Engineer: The target is a Rieske domain-containing protein from Flavobacteriales, possibly just one domain of it: MLLLRISDTEIRAFSNVCPHAGANDQWSHSNSKFTCGNHNRSFNDDCSGSGLKLICYTTMIEGNTLTVNR

The starting binder is a nanobody: QVQLQESGGGLVQAGGSLRLSCAASGGTSSDYNMAWFRQAPGKAREFAAGIYWFVDFTDYEDSVKGRFTISRDNAKNTMYLQMNSLKPEDTAVYYCAAIPKNYFVIVGPGGGYAYWGKGTQVTVSS

Predicted starting complex, target first:
């Protein structure tokens, strides 16, 4: 699972399974994109775009606890 | 540069419990995302449990969910792994690992942990 902190009140959560080839352990992040190192494919960090996209999960912050719904 | 030292390993009968400790020095443990990994003989090292941001976000490998609990005591600069209902397949060298907090994290395997302990042996007998 990938977690991205946008602010104190917003965290985005994503599957770590690469939409292109299924690699799950080669991720990096820059310029508002996650990049999978297997084939150097990049995906938007806001679940936008056409074609292949990251699987996004809903999140909820209650007090000091983050819940991720798959 | 943070240094990590595991302790609390040993021999225990199946169904028993152990508590592992990971003491941090040369850095503050609350500045890091931290995890436990384990390596059984002849197997690759695998993720077991992680504690990330906000102290209340934890993640577990499926085979240990409900049996293992990761926690952190910032006053003692120490992370813990409480292991209950131990099985022979839990036999492994257990490593603690750390990476500085960042605006994003890879939870589970592939977290890119930069700092590692030397490991503690856990042996679960039938």

With each chain numbered sequentially, without antibody numbering, where do they meet?

Analyst: The nanobody's CDR3 runs along target M1 to R5, pairing backbone to backbone and reaching W27, S28, H29 and F34. Its CDR2 covers target M1, L3, R5, I11, N64 to L66 and V68. All structures and binding changes here are computed, with no measurement to confirm them.

Engineer: The first trial pairs F104L with V107T. F104 lies against target L4, S28, H29 and F34, while V107 touches M1 and L3. How well does this bind?

Analyst: Probably less well than the start, which stays. No reliable pose emerges. Leucine may fill the ring's space poorly, but the two mutations can't be separated.

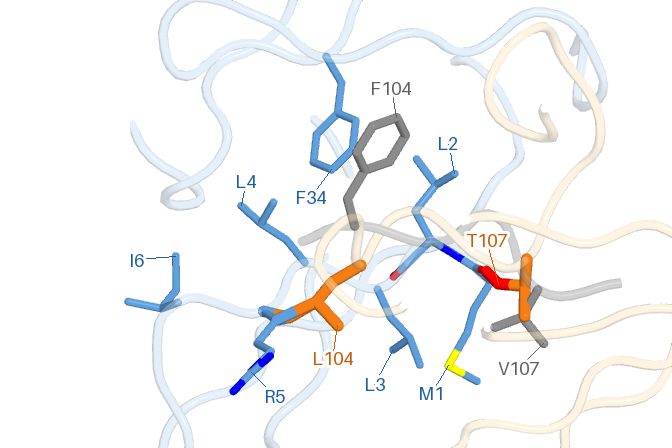
F104L and V107T near target M1 to I6 and F34, with old side chains gray, new ones orange and target residues blue. Here and below, any dashes link polar atoms that lie close in one sampled model; a bond that most other predictions lack is treated as absent in the text.

Engineer: F57 rests on target M1, L3, L66 and V68. Would you expect F57K to destabilise the complex?

Analyst: Yes, it is likely greatly destabilised, and its pose is uncertain. A charge presumably suits that hydrophobic patch badly.

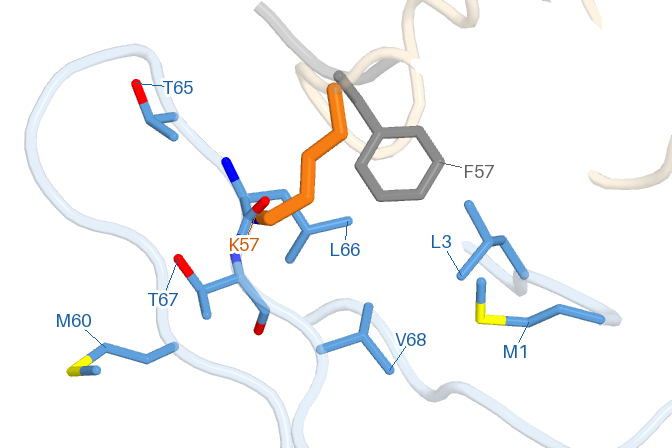
F57K overlaid on the earlier pose, near target M1, L3, L66 and V68.

Engineer: I106 touches target L2 and W27, and V107 bonds to M1's backbone. Are I106M and V107T tolerated together?

Analyst: Yes, and predicted affinity even improves, making this the best design so far. M106 also reaches target D25, while T107's hydroxyl adds a hydrogen bond to M1's backbone. Either could help.

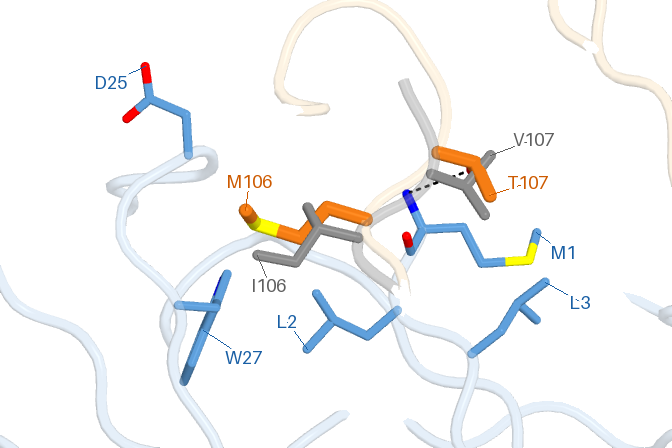
I106M and V107T beside target M1, L2, L3, D25 and W27.

Engineer: Keeping both, how does it bind after F57N removes the ring from target M1, L3, L66 and V68?

Analyst: Probably less well. Asparagine only grazes L3 and L66, and seems too small and polar to cover the patch.

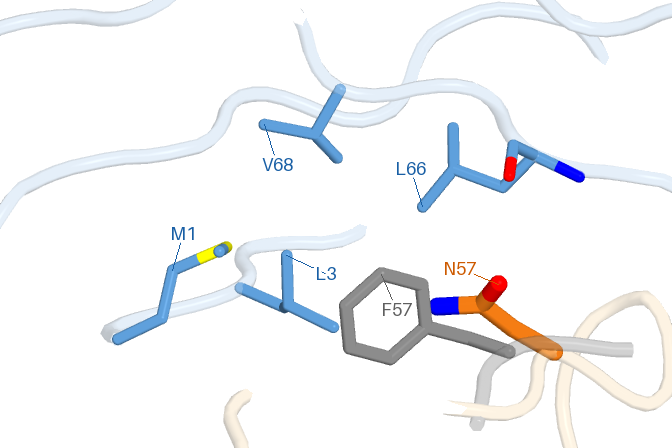
F57N with target M1, L3, L66 and V68.

Engineer: Would F57L, a hydrophobic replacement on that patch, destabilise the complex?

Analyst: Likely yes. The pose shifts, leucine meets target I11, I61, N64 and L66, and the nanobody's W53 leaves L3 and L4. Hydrophobicity alone apparently doesn't reproduce the ring's fit.

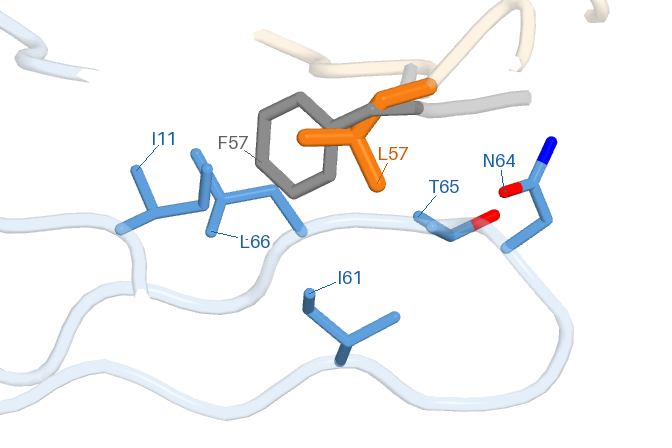
F57L near target I11, I61, N64 and L66, with the old binder overlaid on the new pose.

Engineer: Y103 touches target L4 and hydrogen-bonds to R5 and H29. T107 bonds to M1 and touches L3. Is Y103W with T107D tolerated?

Analyst: No, predicted affinity falls sharply. The binder shifts, and W103 touches more of the target but loses tyrosine's hydrogen bonds. D107 keeps one bond to M1 and leaves L3. Both losses may matter.

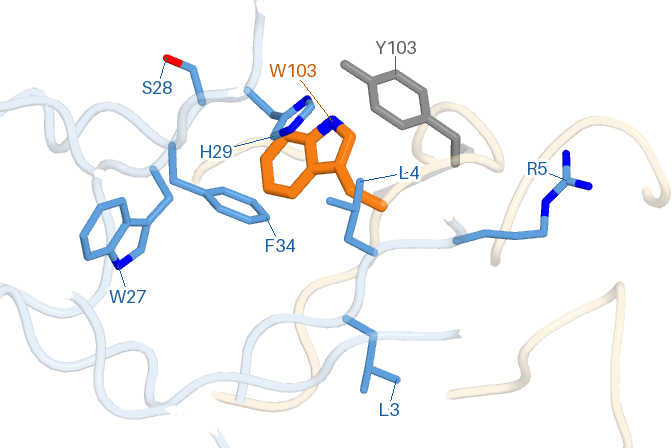
Y103W among target L4, R5, W27, S28, H29 and F34.

Engineer: How does it bind with F57I replacing the ring at target M1, L3, L66 and V68?

Analyst: Probably less well. The pose shifts again, putting isoleucine against target I11, I61 and N64. The nanobody's T58 gains bonds to N64, but its W53 and F54 lose contacts, perhaps outweighing that.

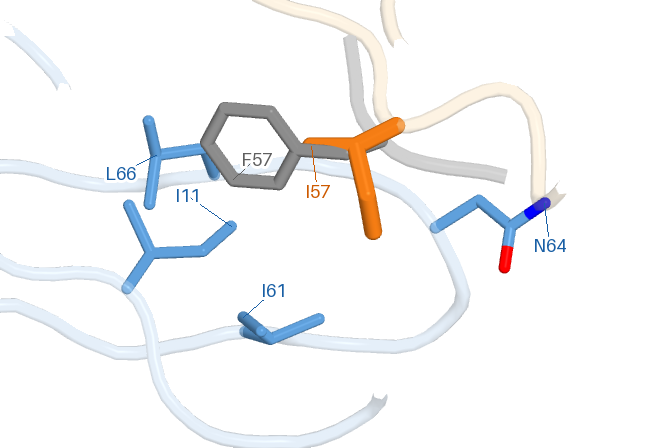
F57I near target I11, I61, N64 and L66, with the old binder overlaid on the new pose.

Engineer: Y103 bonds to target R5 and H29, while F104 now touches L2, W27, S28, H29 and F34. Would Y103R with F104I destabilise the complex?

Analyst: Yes, likely severely, with no dependable pose. Removing two neighbouring rings may strip out much of CDR3's packing, though neither mutation is isolated.

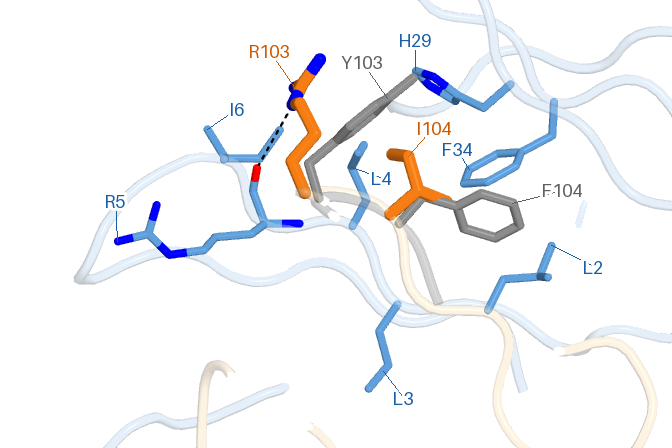
Y103R and F104I near target L2 to I6, H29 and F34.

Engineer: D56 pairs its backbone with target N64 and L66, and Y103 bonds to H29. Is D56G with Y103F tolerated?

Analyst: No, a large affinity loss is predicted, and the placement is uncertain. Glycine could loosen CDR2, and phenylalanine lacks the hydroxyl for bonding to H29. Either could be responsible.

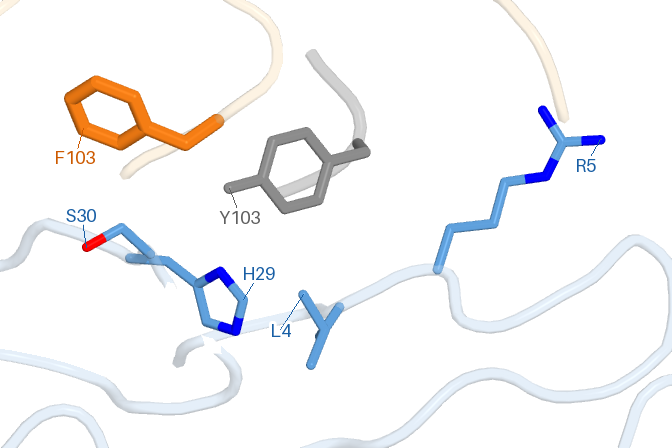
Y103F overlaid on the earlier pose, beside target L4, R5, H29 and S30.

Engineer: How does it bind after D56S alone, at that pairing with target N64 and L66?

Analyst: Probably about as well, so D56 stays. Serine retains both backbone bonds, suggesting the charge is dispensable.

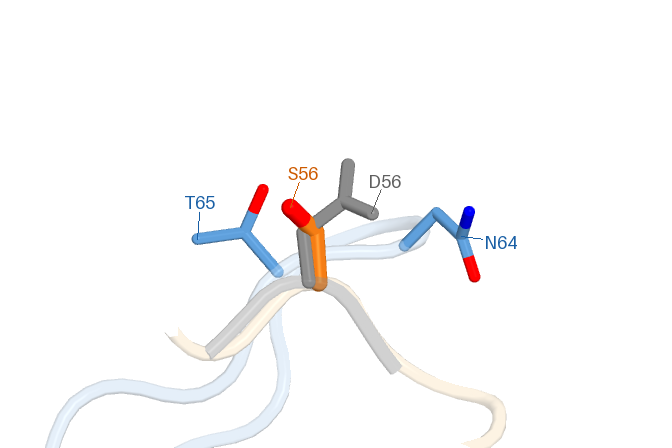
D56S beside target N64 and T65.

Engineer: M106 lies against target L2, D25 and W27. Would M106N destabilise the complex?

Analyst: No, it is likely stabilised, and this becomes the best design so far. Asparagine still touches L2 and hydrogen-bonds to target N16 and the backbone of N24. Its amide appears to satisfy polar partners that methionine leaves unused.

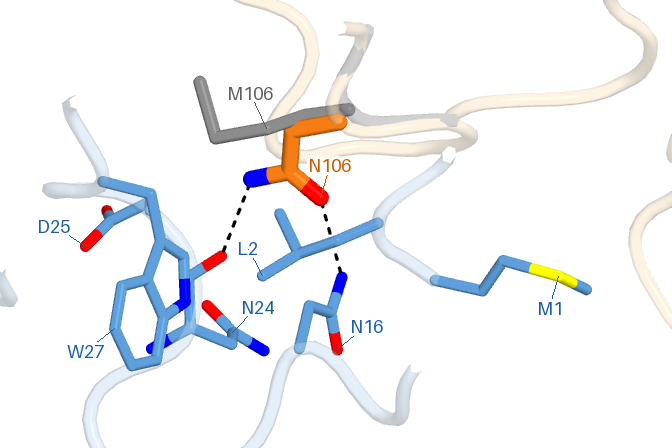
M106N among target L2, N16, N24, D25 and W27.

Engineer: With N106 in place, F57 still covers target M1, L3, L66 and V68. Is F57I tolerated here?

Analyst: Yes, with predicted affinity about unchanged, so F57 stays. Isoleucine again meets target I11, I61 and N64, and the nanobody's T58 bonds to N64. The contacts don't explain why this background is more forgiving.

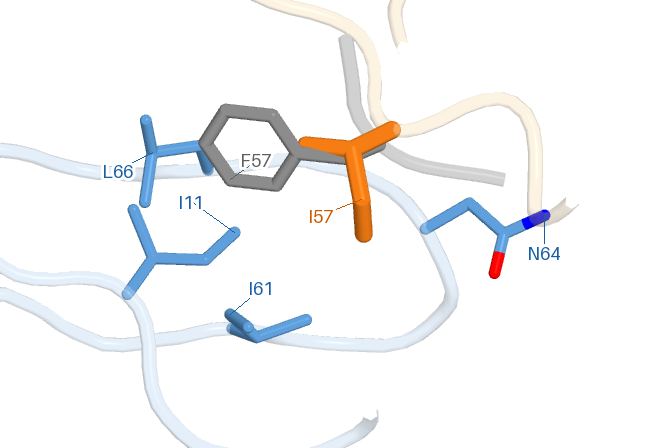
F57I beside target I11, I61, N64 and L66, with the old binder overlaid on the new pose.

Engineer: V105 touches target L3 and pairs with its backbone. How does it bind after V105P?

Analyst: Probably far less well. Proline keeps the contact and a backbone bond, but the nanobody's Y103 loses target L4 and its bonds to the R5 and H29 backbones. Proline's rigid ring and missing amide hydrogen plausibly distort the paired strand.

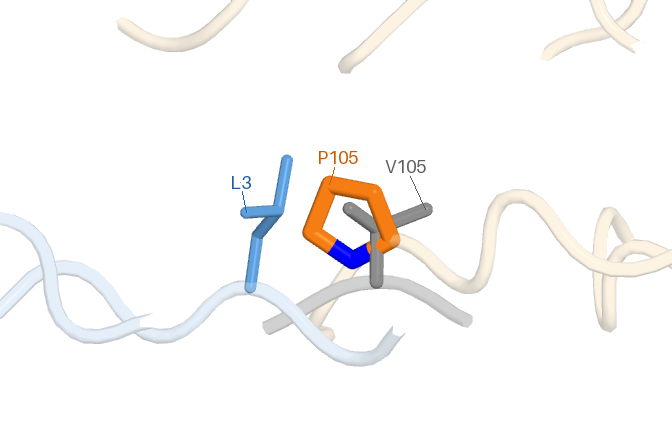
V105P against target L3.

Engineer: F54 touches target R5 and I11, and N106 bonds to N16 and N24. Would F54I with N106I destabilise the complex?

Analyst: Likely yes. I54 makes no lasting contact, while I106 touches target L2 and W27 without those hydrogen bonds. Lost packing and lost bonding may both contribute.

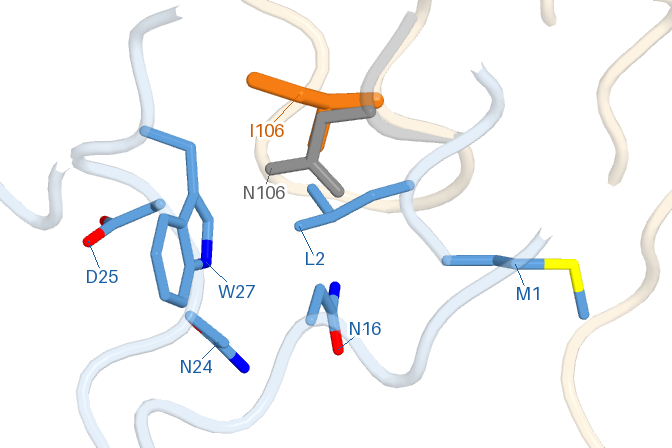
N106I among target L2, N16, N24, D25 and W27.

Engineer: D56 now pairs only with target N64. Is D56T tolerated?

Analyst: Yes, and predicted affinity improves greatly, giving a new best design so far. Threonine pairs with both N64 and L66, and its hydroxyl bonds to N64's backbone. The nanobody's Y52 gains target L3 and its F54 gains I61, though F57 leaves L3. CDR2 may simply sit better.

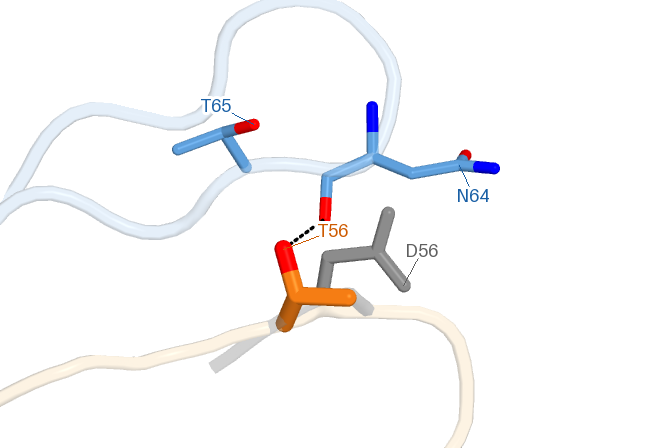
D56T beside target N64 and T65.

Engineer: From there, how does it bind after T56L removes the hydroxyl that bonds to target N64?

Analyst: Probably about as well, so T56 stays. Leucine keeps both backbone bonds and leans on N64, so the hydroxyl looks optional. A neutral side chain bulkier than serine may be what helps, though serine's trial has a different background.

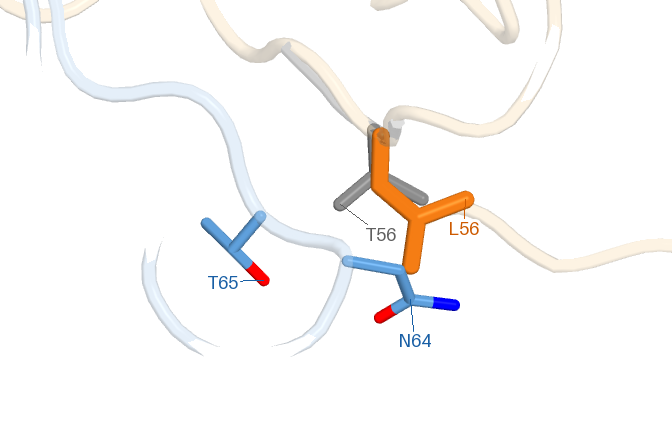
T56L beside target N64 and T65.

Engineer: F57 covers target M1, L66 and V68, and F104 touches L4, S28, H29 and F34. Would F57I with F104H destabilise the complex?

Analyst: Yes, likely by a wide margin. I57 touches only L3, H104 loses L4, and the nanobody's W53 and F54 shed contacts. Histidine may be too polar there, but F57I alone can also hurt.

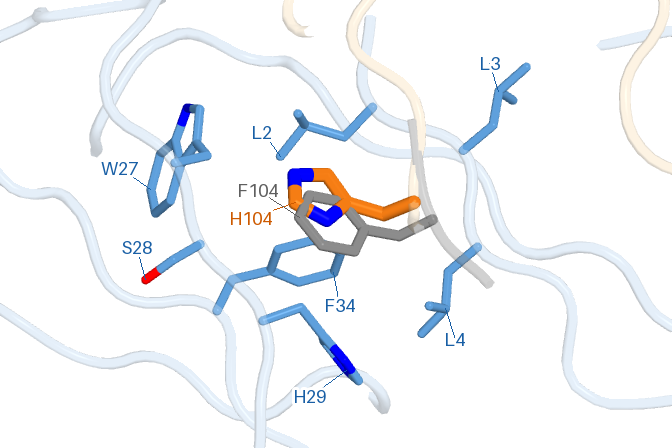
F104H near target L4, S28, H29 and F34.

Engineer: D59 has no persistent contact with the target. Is D59N tolerated?

Analyst: Yes, with predicted affinity essentially unchanged, and D59 stays. Asparagine finds no steady partner either, which probably explains it, although the nanobody's Y103 loses a bond to target H29.

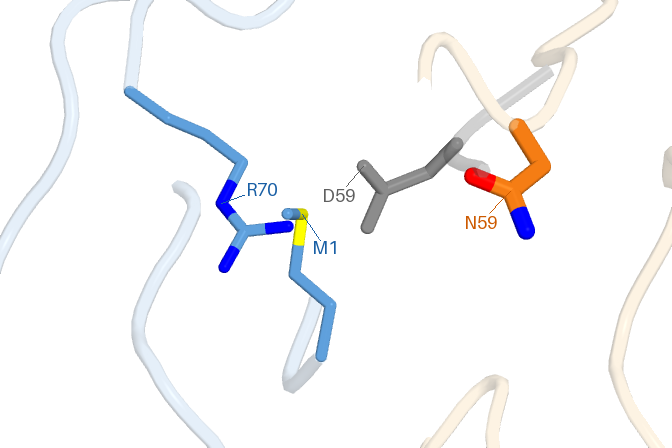
D59N with target M1 and R70.

Engineer: F57 sits on target M1, L66 and V68, and N106 bonds to N16 and N24. How does it bind after F57V with N106L?

Analyst: Probably far less well. Valine reaches only L66, and leucine touches target L2, N16 and D25 without hydrogen bonds. The nanobody's F54 and Y103 also lose contacts. Weakening both loops may explain the drop.

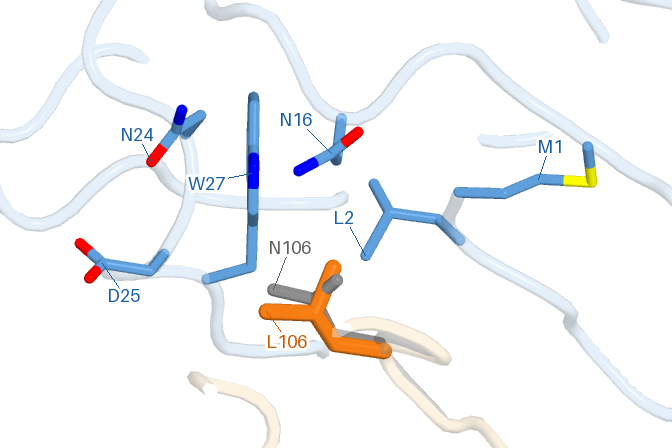
N106L among target L2, N16, N24, D25 and W27.

Engineer: Which design comes out best overall?

Analyst: The one carrying D56T, I106N and V107T, confidently modelled and predicted to bind far better than the start: QVQLQESGGGLVQAGGSLRLSCAASGGTSSDYNMAWFRQAPGKAREFAAGIYWFVTFTDYEDSVKGRFTISRDNAKNTMYLQMNSLKPEDTAVYYCAAIPKNYFVNTGPGGGYAYWGKGTQVTVSS

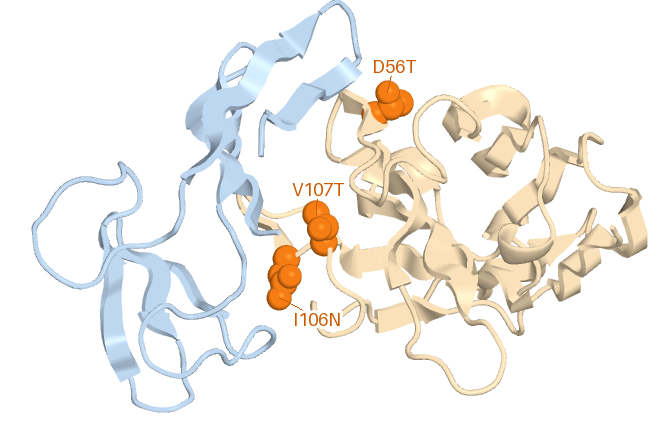
The whole final complex, with the target pale blue, the binder pale orange and side chains that differ from the start as orange spheres.

Engineer: So what does this target want from a binder?

Analyst: The predictions favor backbone pairing in two places: binder positions 103, 105 and 107 along target R5, L3 and M1, and position 56 with target N64 and L66. At 56, threonine or leucine suits, and charge is unnecessary. At 106 they favor asparagine, whose amide reaches target N16 and N24. Threonine at 107 adds a bond to M1, though its own benefit is never isolated.

Around that pairing, they favor aromatic binder residues: F57 on the target's M1, L66 and V68 patch, W53 and F54 over R5 and I11, Y103 bonding to H29, and F104 against L4 and F34. No replacement improves on F57, while support for F54, Y103 and F104 comes from paired mutations, and W53 is untested. The clearest things to avoid are lysine or asparagine at 57 and proline at 105.